Researcher: The target is the DUF4145 domain-containing protein from Arsenophonus apicola, which may be shown here as one domain only.
Target sequence: MTLPTEDMPEDVKVNYLEAASIYKKSPRGAAVLLRLALQKLCKHLGGDGDNINDDLKKLADKDILSKTLVKVADTIRITGNNAIHPGIIDDRDVDDIAIKLFDFLNIIVRQAITEPKEIKSLYDSK
Starting binder: MSEDELFDKIEKFFKRFFGDKKKKKFTKDDKKEIDELFDGFKKHNNKEGLILLAFFILNIIFPN

Backbone model:
């Protein structure tokens, strides 16, 4: 289990560390905590933090990036409230995929917070 | 793989789970495709793609 990256916001880090402490006993419980961590992270990045699908769409719209990203975000919003079949993933497979969410959080923080801070610091120090 | 190809791939993958003809079981091929998407977005420093993929994974785990 990777430690949370230094620039991870404290409220996000709390959920990350709780997830890390329980994931072997309860991969689904860890995934719940990691979803909360991701929701809080999205709020720090400019989302509302209340609805994952809406936050993703807002992030895509603000960057004027890919029309494909906006389309996929809209697809998630339209069908995100209509669940995939219950039991589509076996409990045995949840831990393999849930552990990847830890890596997602760390890399997102590095790309969205750490790297911009490092670039700004270099520019300001000339 | 280009960022546009990555977003096309994730859109098609997402539609297989949430579309009209949605899958009934998550397989090891699905795990492999997630790993490929993750590595692709990571290589491109595309945080929006990583966030999207993370939320997609969460919706597979928690279908409601």
């Amino acid at each position: 289990m990777t430690l949370p990256t230094e620039d991870m916001p404290e409220d996000v880090k709390v959920n990350y560390l709780e997830a890390a402490s329980i994931y072997k006993k309860s991969p689904r419980g860890a995934a719940v905590l990691l979803r909360l961590a991701l929701q809080k992270l999205c709020k720090h990045l400019g989302g509302d933090g209340d609805n994952i699908n809406d936050d993703l769409k807002k992030l895509a719209d603000k960057d004027i990036l890919s029309k494909t990203l906006v389309k996929v975000a809209d697809t998630i919003r339209i069908t995100g409230n209509n669940a995939i079949h219950p039991g589509i993933i076996d409990d045995r497979d949840v831990d393999d995929i849930a552990i990847k969410l830890f890596d997602f959080l760390n890399i997102i923080v590095r790309q969205a917070i750490t790297e911009p801070k490092e670039i700004k610091s270099l520019y300001d120090s000339k | 793989m280009s960022e546009d190809e990555l977003f096309d791939k994730i859109e098609k993958f997402f539609k297989r789970f949430f579309g009209d003809k949605k899958k009934k079981k998550f397989t090891k091929d699905d795990k492999k495709e997630i790993d490929e998407l993750f590595d692709g977005f990571k290589k491109h420093n595309n945080k929006e793609g990583l966030i999207l993929l993370a939320f997609f994974i969460l919706n597979i785990i928690f279908p409601n």
The structures are computed, and every effect on binding discussed here comes from a computed judgement of the interface, not from a measurement. Take K47→I first, at the start of the binder's helix 3. True or false: compared with the starting design, it changes predicted binding very little?

Modeller: False; predicted binding improves, and K47→I becomes the incumbent. In the starting design, K47 lies against the target's A112 and its backbone hydrogen-bonds to the target's Q111. I47 loses that hydrogen bond but rests against both Q111 and A112. A plausible reason is that an uncharged, greasy side chain suits the surface beside A112 better than a lysine, whose charge has no partner there.

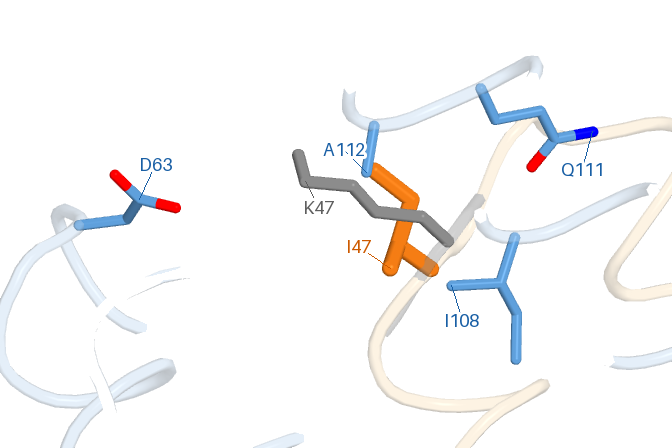
K47→I in close-up, with the old side chain gray, the new one orange, and the target's D63, I108, Q111 and A112 blue. The close-ups each come from a single predicted structure, whose polar contacts are dashed; only those that persist from model to model count as bonds in the text.

Researcher: Next is D8→T, in the binder's helix 1. Is that design predicted to be a stronger binder than the incumbent?

Modeller: No, it is predicted to bind about as well, so the incumbent stays. D8 forms a salt bridge with the target's K71. T8 has no charge to offer and keeps no lasting contact with the target. The binder's E11 also loses its contact with K71. Since the prediction hardly moves, the D8 salt bridge probably contributes little overall.

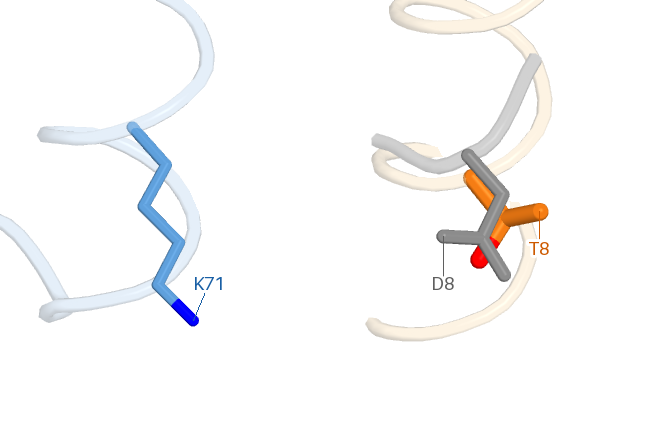
D8→T in close-up, with the target's K71.

Researcher: Staying in helix 1, does F7→E make the binder stickier to the target, as predicted?

Modeller: Yes, stickier by prediction, and F7→E joins K47→I in the incumbent. F7 sits against the target's T68 and V72. E7 rests on T68 and L69 instead, and gains a hydrogen bond to the target's S66. There is a cost nearby, because the binder's E11 gives up its salt bridge with the target's K71. The likely benefit is that a polar side chain can bond with S66 and phenylalanine cannot.

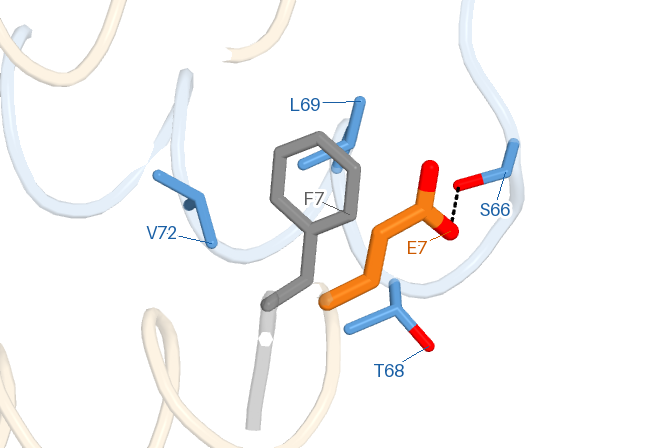
F7→E in close-up, with the target's S66, T68, L69 and V72.

Researcher: Now D35→N, in helix 2. In what direction, if any, would it move predicted binding?

Modeller: No direction; the prediction stays put, and so does the incumbent. D35 forms a salt bridge with the target's K100. Asparagine is similar in size but uncharged, and N35 keeps only a glancing contact with K100. Elsewhere, the binder's K31 picks up a salt bridge with the target's D96, which may offset the loss.

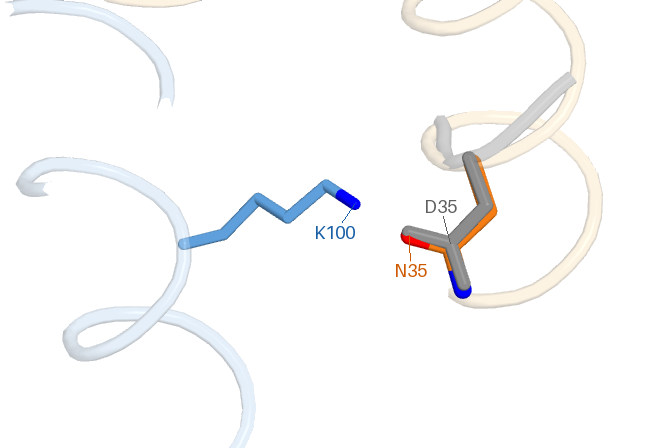
D35→N in close-up, with the target's K100.

Researcher: K22→I is in the loop after helix 1. Categorise it: predicted to be affinity-enhancing, affinity-reducing or affinity-neutral?

Modeller: Affinity-reducing, by prediction, so it isn't carried forward. K22's side chain hydrogen-bonds to the backbone of the target's A83 and lies against H85. I22 still touches H85, but isoleucine's side chain can't form a hydrogen bond, and that link is gone. Its loss is the likeliest reason for the drop. The binder's I60 also loses contact with the target's I84.

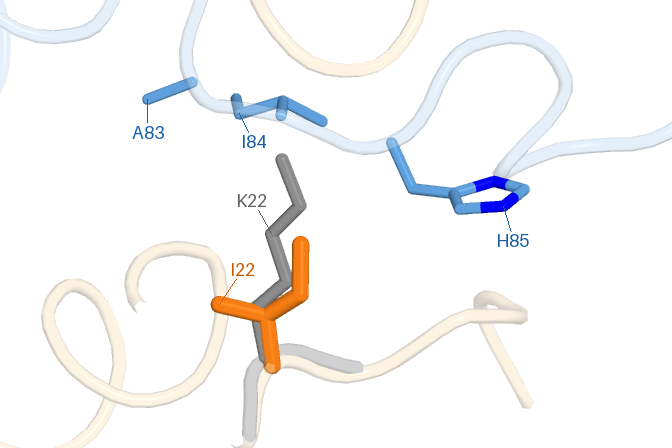
K22→I in close-up, with the target's A83, I84 and H85.

Researcher: P63→L is near the binder's C-terminal end, just past helix 3. True or false: compared with the incumbent, it changes predicted binding very little?

Modeller: False; predicted binding deteriorates, and the incumbent is kept. P63 touches the target's I84 and P86. L63 keeps I84 but trades P86 for N81. Around it, I60 loses I84 and F62 loses R28, while the binder's N64 gains a hydrogen bond to the backbone of I89. With gains and losses mixed like this, the contacts don't settle why the design falls.

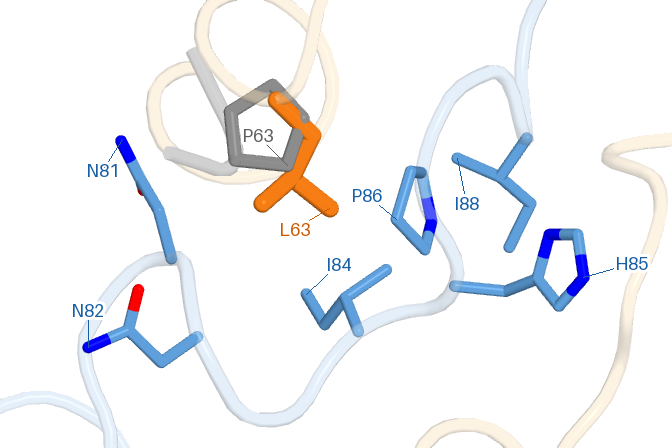
P63→L in close-up, with the target's N81, N82, I84, H85, P86 and I88.

Researcher: Moving into helix 3, is the I51→V design predicted to be a stronger binder?

Modeller: No, it is predicted to bind about as well, and the incumbent stands. I51 rests against the target's I108, and so does V51. Valine is slightly smaller but just as greasy, so the character of the contact is probably preserved.

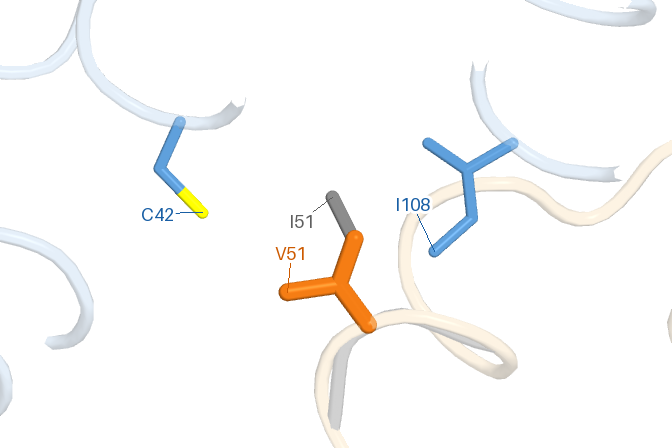
I51→V in close-up, with the target's C42 and I108.

Researcher: What about I51→L at the same position? Does it make the binder stickier, as predicted?

Modeller: No, about equally sticky by prediction, with no change of incumbent. L51 also keeps the contact with the target's I108. Further away, the binder's I10 loses its contact with V72, with no visible penalty. Leucine has the same size and greasiness as isoleucine in a different shape, so this spot seems tolerant of modest changes in shape.

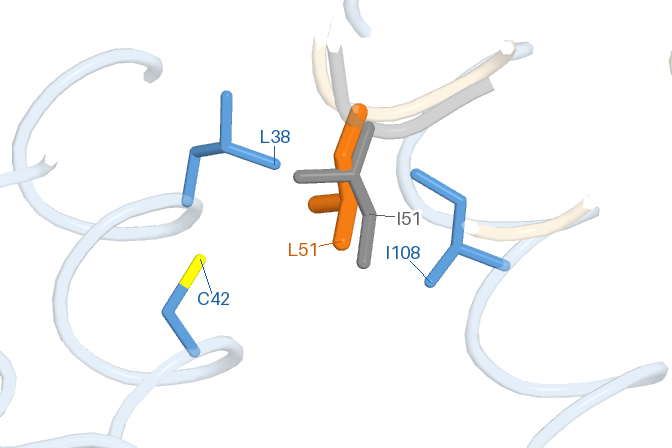
I51→L in close-up, with the target's L38, C42 and I108.

Researcher: N59→H is further along helix 3. In what direction, if any, would it move predicted binding?

Modeller: No direction; the prediction holds level and the incumbent remains. N59 only grazes the target, near I76, T79, G80 and I84. H59 forms a hydrogen bond to the target's N81. On paper that is a gain, yet it doesn't register, so this one polar link is probably worth little here.

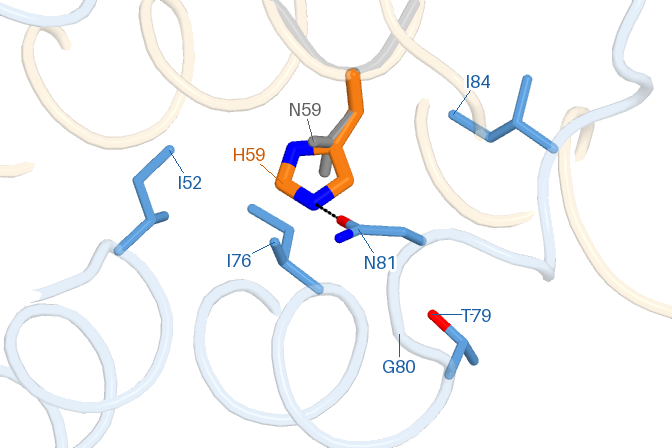
N59→H in close-up, with the target's I52, I76, T79, G80, N81 and I84.

Researcher: Back to the loop after helix 1, with K24→S. Categorise its predicted effect: affinity-enhancing, affinity-reducing or affinity-neutral?

Modeller: Affinity-neutral, by prediction, so the incumbent is unchanged. K24 lies against the target's H85, and the much shorter S24 still does. K24's positive charge has no acidic partner on the target, which may be why it can be removed at no apparent cost.

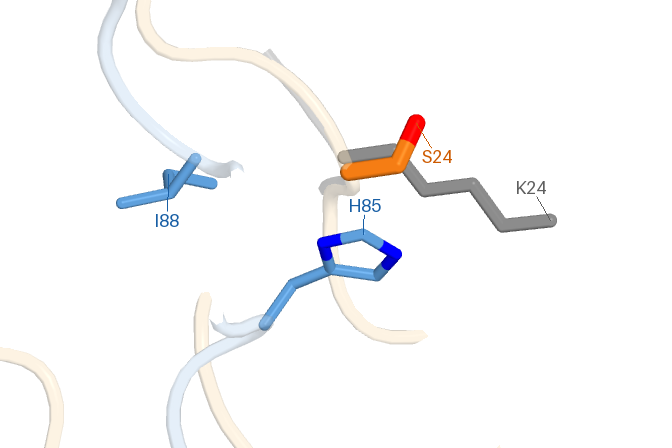
K24→S in close-up, with the target's H85 and I88.

Researcher: L50→K is in helix 3. True or false: compared with the incumbent, it changes predicted binding very little?

Modeller: False; predicted binding deteriorates by a large margin, and the change is dropped. L50 sits against the target's F104 and I108. K50 touches both, adds I107, and gains a hydrogen bond to Q111, so a tally of contacts would look favorable. The probable trouble is a positive charge placed among greasy side chains, a cost that one hydrogen bond doesn't repay.

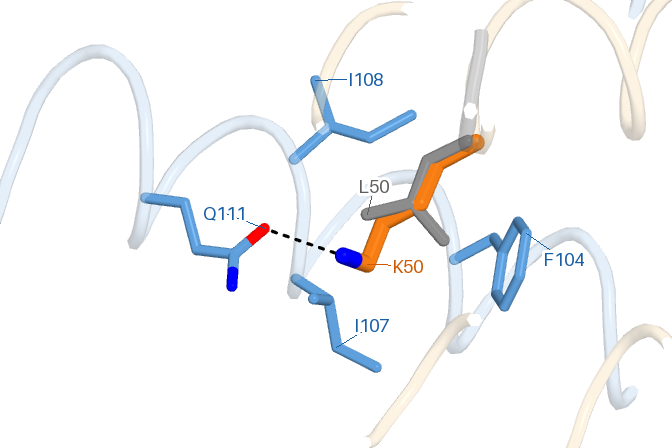
L50→K in close-up, with the target's F104, I107, I108 and Q111.

Researcher: Return to position 22 with K22→Q. Is this design predicted to be a stronger binder?

Modeller: No, it is predicted to bind about as well, and the incumbent stays in place. Q22 keeps both of K22's contacts: the side-chain hydrogen bond to the backbone of the target's A83, and the touch against H85. Set beside K22→I, which loses the hydrogen bond and is predicted to be worse, this suggests that the bond matters more here than lysine's charge.

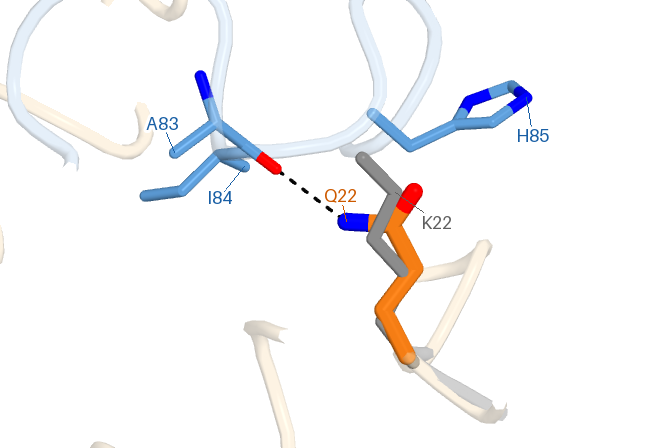
K22→Q in close-up, with the target's A83, I84 and H85.

Researcher: F18→N is in the loop at the end of helix 1. Does it make the binder stickier, as predicted?

Modeller: No, about equally sticky by prediction, so nothing is carried forward. F18 rests on the target's T75, T79 and A83, whereas the smaller, polar N18 only brushes them. Losing an aromatic contact often hurts, but here it seems not to, so F18 is probably adding little to the interface.

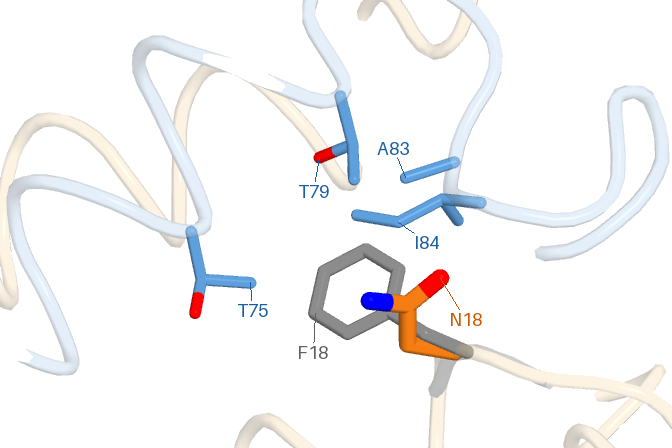
F18→N in close-up, with the target's T75, T79, A83 and I84.

Researcher: I34→W is in helix 2. In what direction, if any, would it move predicted binding?

Modeller: Downward, and by a lot in the prediction; the incumbent is kept. I34 touches the target's I97. W34 loses that contact and lies against K100 and F104 instead. The binder's F26 loses I97 too, and K22 loses H85. Tryptophan is far bulkier than isoleucine, so it may simply be too large for this place in the interface.

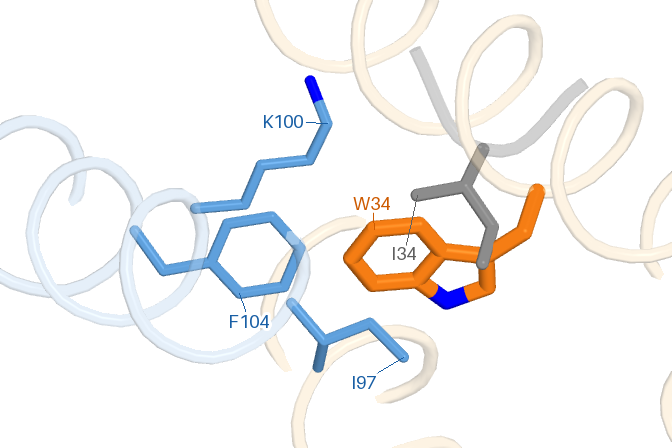
I34→W in close-up, with the target's I97, K100 and F104.

Researcher: L53→F, in helix 3, also adds an aromatic ring. Categorise its predicted effect: affinity-enhancing, affinity-reducing or affinity-neutral?

Modeller: Affinity-reducing, and strongly so by prediction; the incumbent stays. The contact at the site doesn't explain it, since L53 and F53 both rest against the target's F104. The losses are elsewhere: I34 no longer touches I97, F38 no longer touches K100, and K22 no longer touches H85. The larger ring may disturb its surroundings, but that is only a guess.

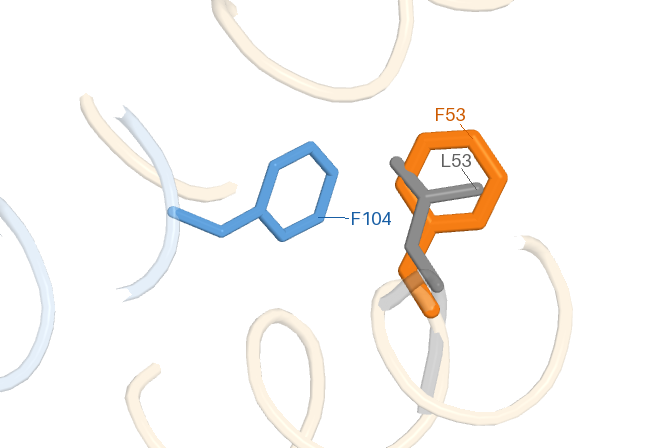
L53→F in close-up, with the target's F104.

Researcher: F55→W, also in helix 3, swaps one aromatic for another. True or false: compared with the incumbent, it changes predicted binding very little?

Modeller: True, as predicted, so the incumbent doesn't change. F55 sits against the target's L38, C42 and I52. W55 keeps I52, gives up L38 and C42, and gains I76 along with a hydrogen bond to N53. Both side chains are large and aromatic, and the new contacts probably make up for the lost ones.

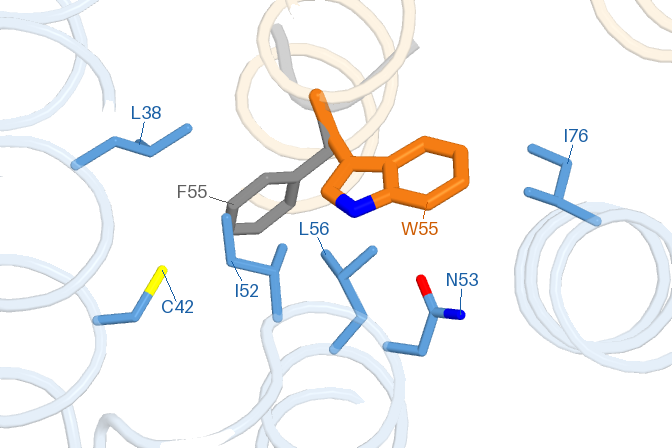
F55→W in close-up, with the target's L38, C42, I52, N53, L56 and I76.

Researcher: K25→I is in the loop before helix 2. Is this design predicted to be a stronger binder?

Modeller: No, it is predicted to be a much weaker binder, and it is set aside. K25 forms a salt bridge with the target's D90. I25 has no charge to pair with D90 and makes only slight contact with I88. The binder's K22 also loses its links to A83 and H85. Losing the charge pair is a likely cause, though the wider disturbance may share the blame.

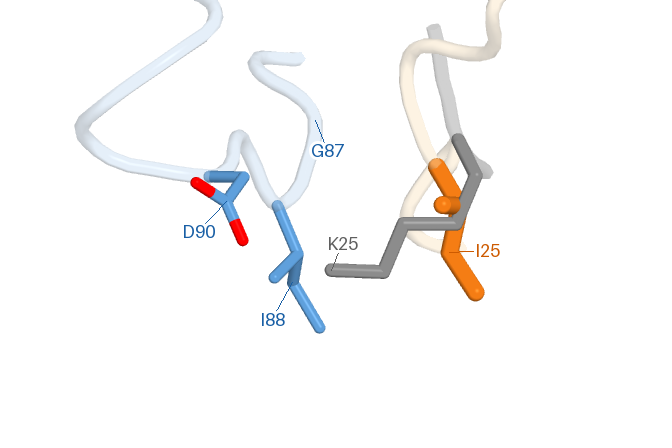
K25→I in close-up, with the target's G87, I88 and D90.

Researcher: N45→H is in the loop between helices 2 and 3. Does it make the binder stickier, as predicted?

Modeller: No, about equally sticky by prediction, and the incumbent holds. N45 touches the target's Q111 and hydrogen-bonds to it. H45 still touches Q111, but its hydrogen bond goes to E115 instead. One polar link replaces another, which fits a level result.

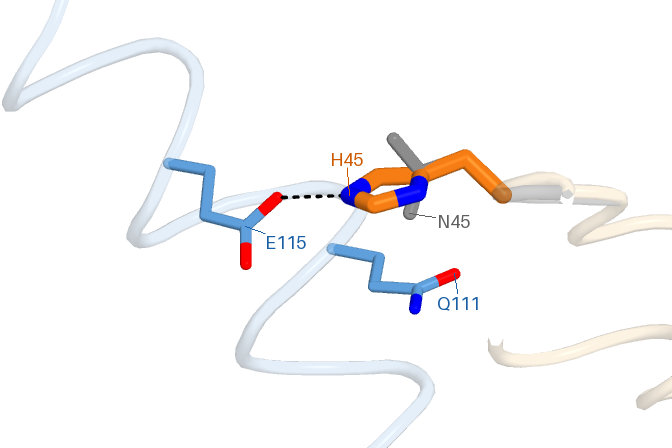
N45→H in close-up, with the target's Q111 and E115.

Researcher: Which design is the overall best, then?

Modeller: The starting design with K47→I/F7→E. It is predicted to bind far better than the starting design.
Final binder: MSEDELEDKIEKFFKRFFGDKKKKKFTKDDKKEIDELFDGFKKHNNIEGLILLAFFILNIIFPN

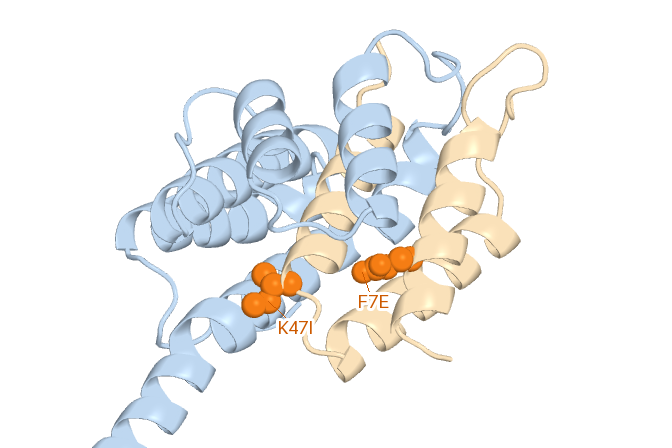
The whole final complex, with the target pale blue, the binder pale orange, and the side chains that differ from the start shown as orange spheres.

Researcher: What does this target want from a binder?

Modeller: The predictions favor a greasy helix 3 set against the target's own greasy surface. L50 and L53 meet F104, I51 meets I108, and F55 meets L38, C42 and I52. Position 50 should stay uncharged and greasy. Position 51 accepts isoleucine, valine or leucine, and position 55 accepts phenylalanine or tryptophan. Isoleucine is favored over lysine at position 47, beside Q111 and A112.

Greasy doesn't mean bigger is better. I34 and L53 are both predicted to suffer badly when replaced by larger aromatics, although the contacts leave the reason at L53 unclear.

The edges want specific polar partners. Position 22 needs a side chain that can hydrogen-bond to A83's backbone, and lysine and glutamine both serve. Position 25 favors a positive charge facing D90. At position 7, glutamate, which reaches S66, is favored over phenylalanine. Not every polar link counts, though: the salt bridges from D8 and D35 can each be lost with little predicted effect.

So avoid a charge at 50, isoleucine at 22 or 25, and leucine in place of P63. Positions 18, 24, 45 and 59 tolerated the single change tried at each, which makes them reasonable places to vary.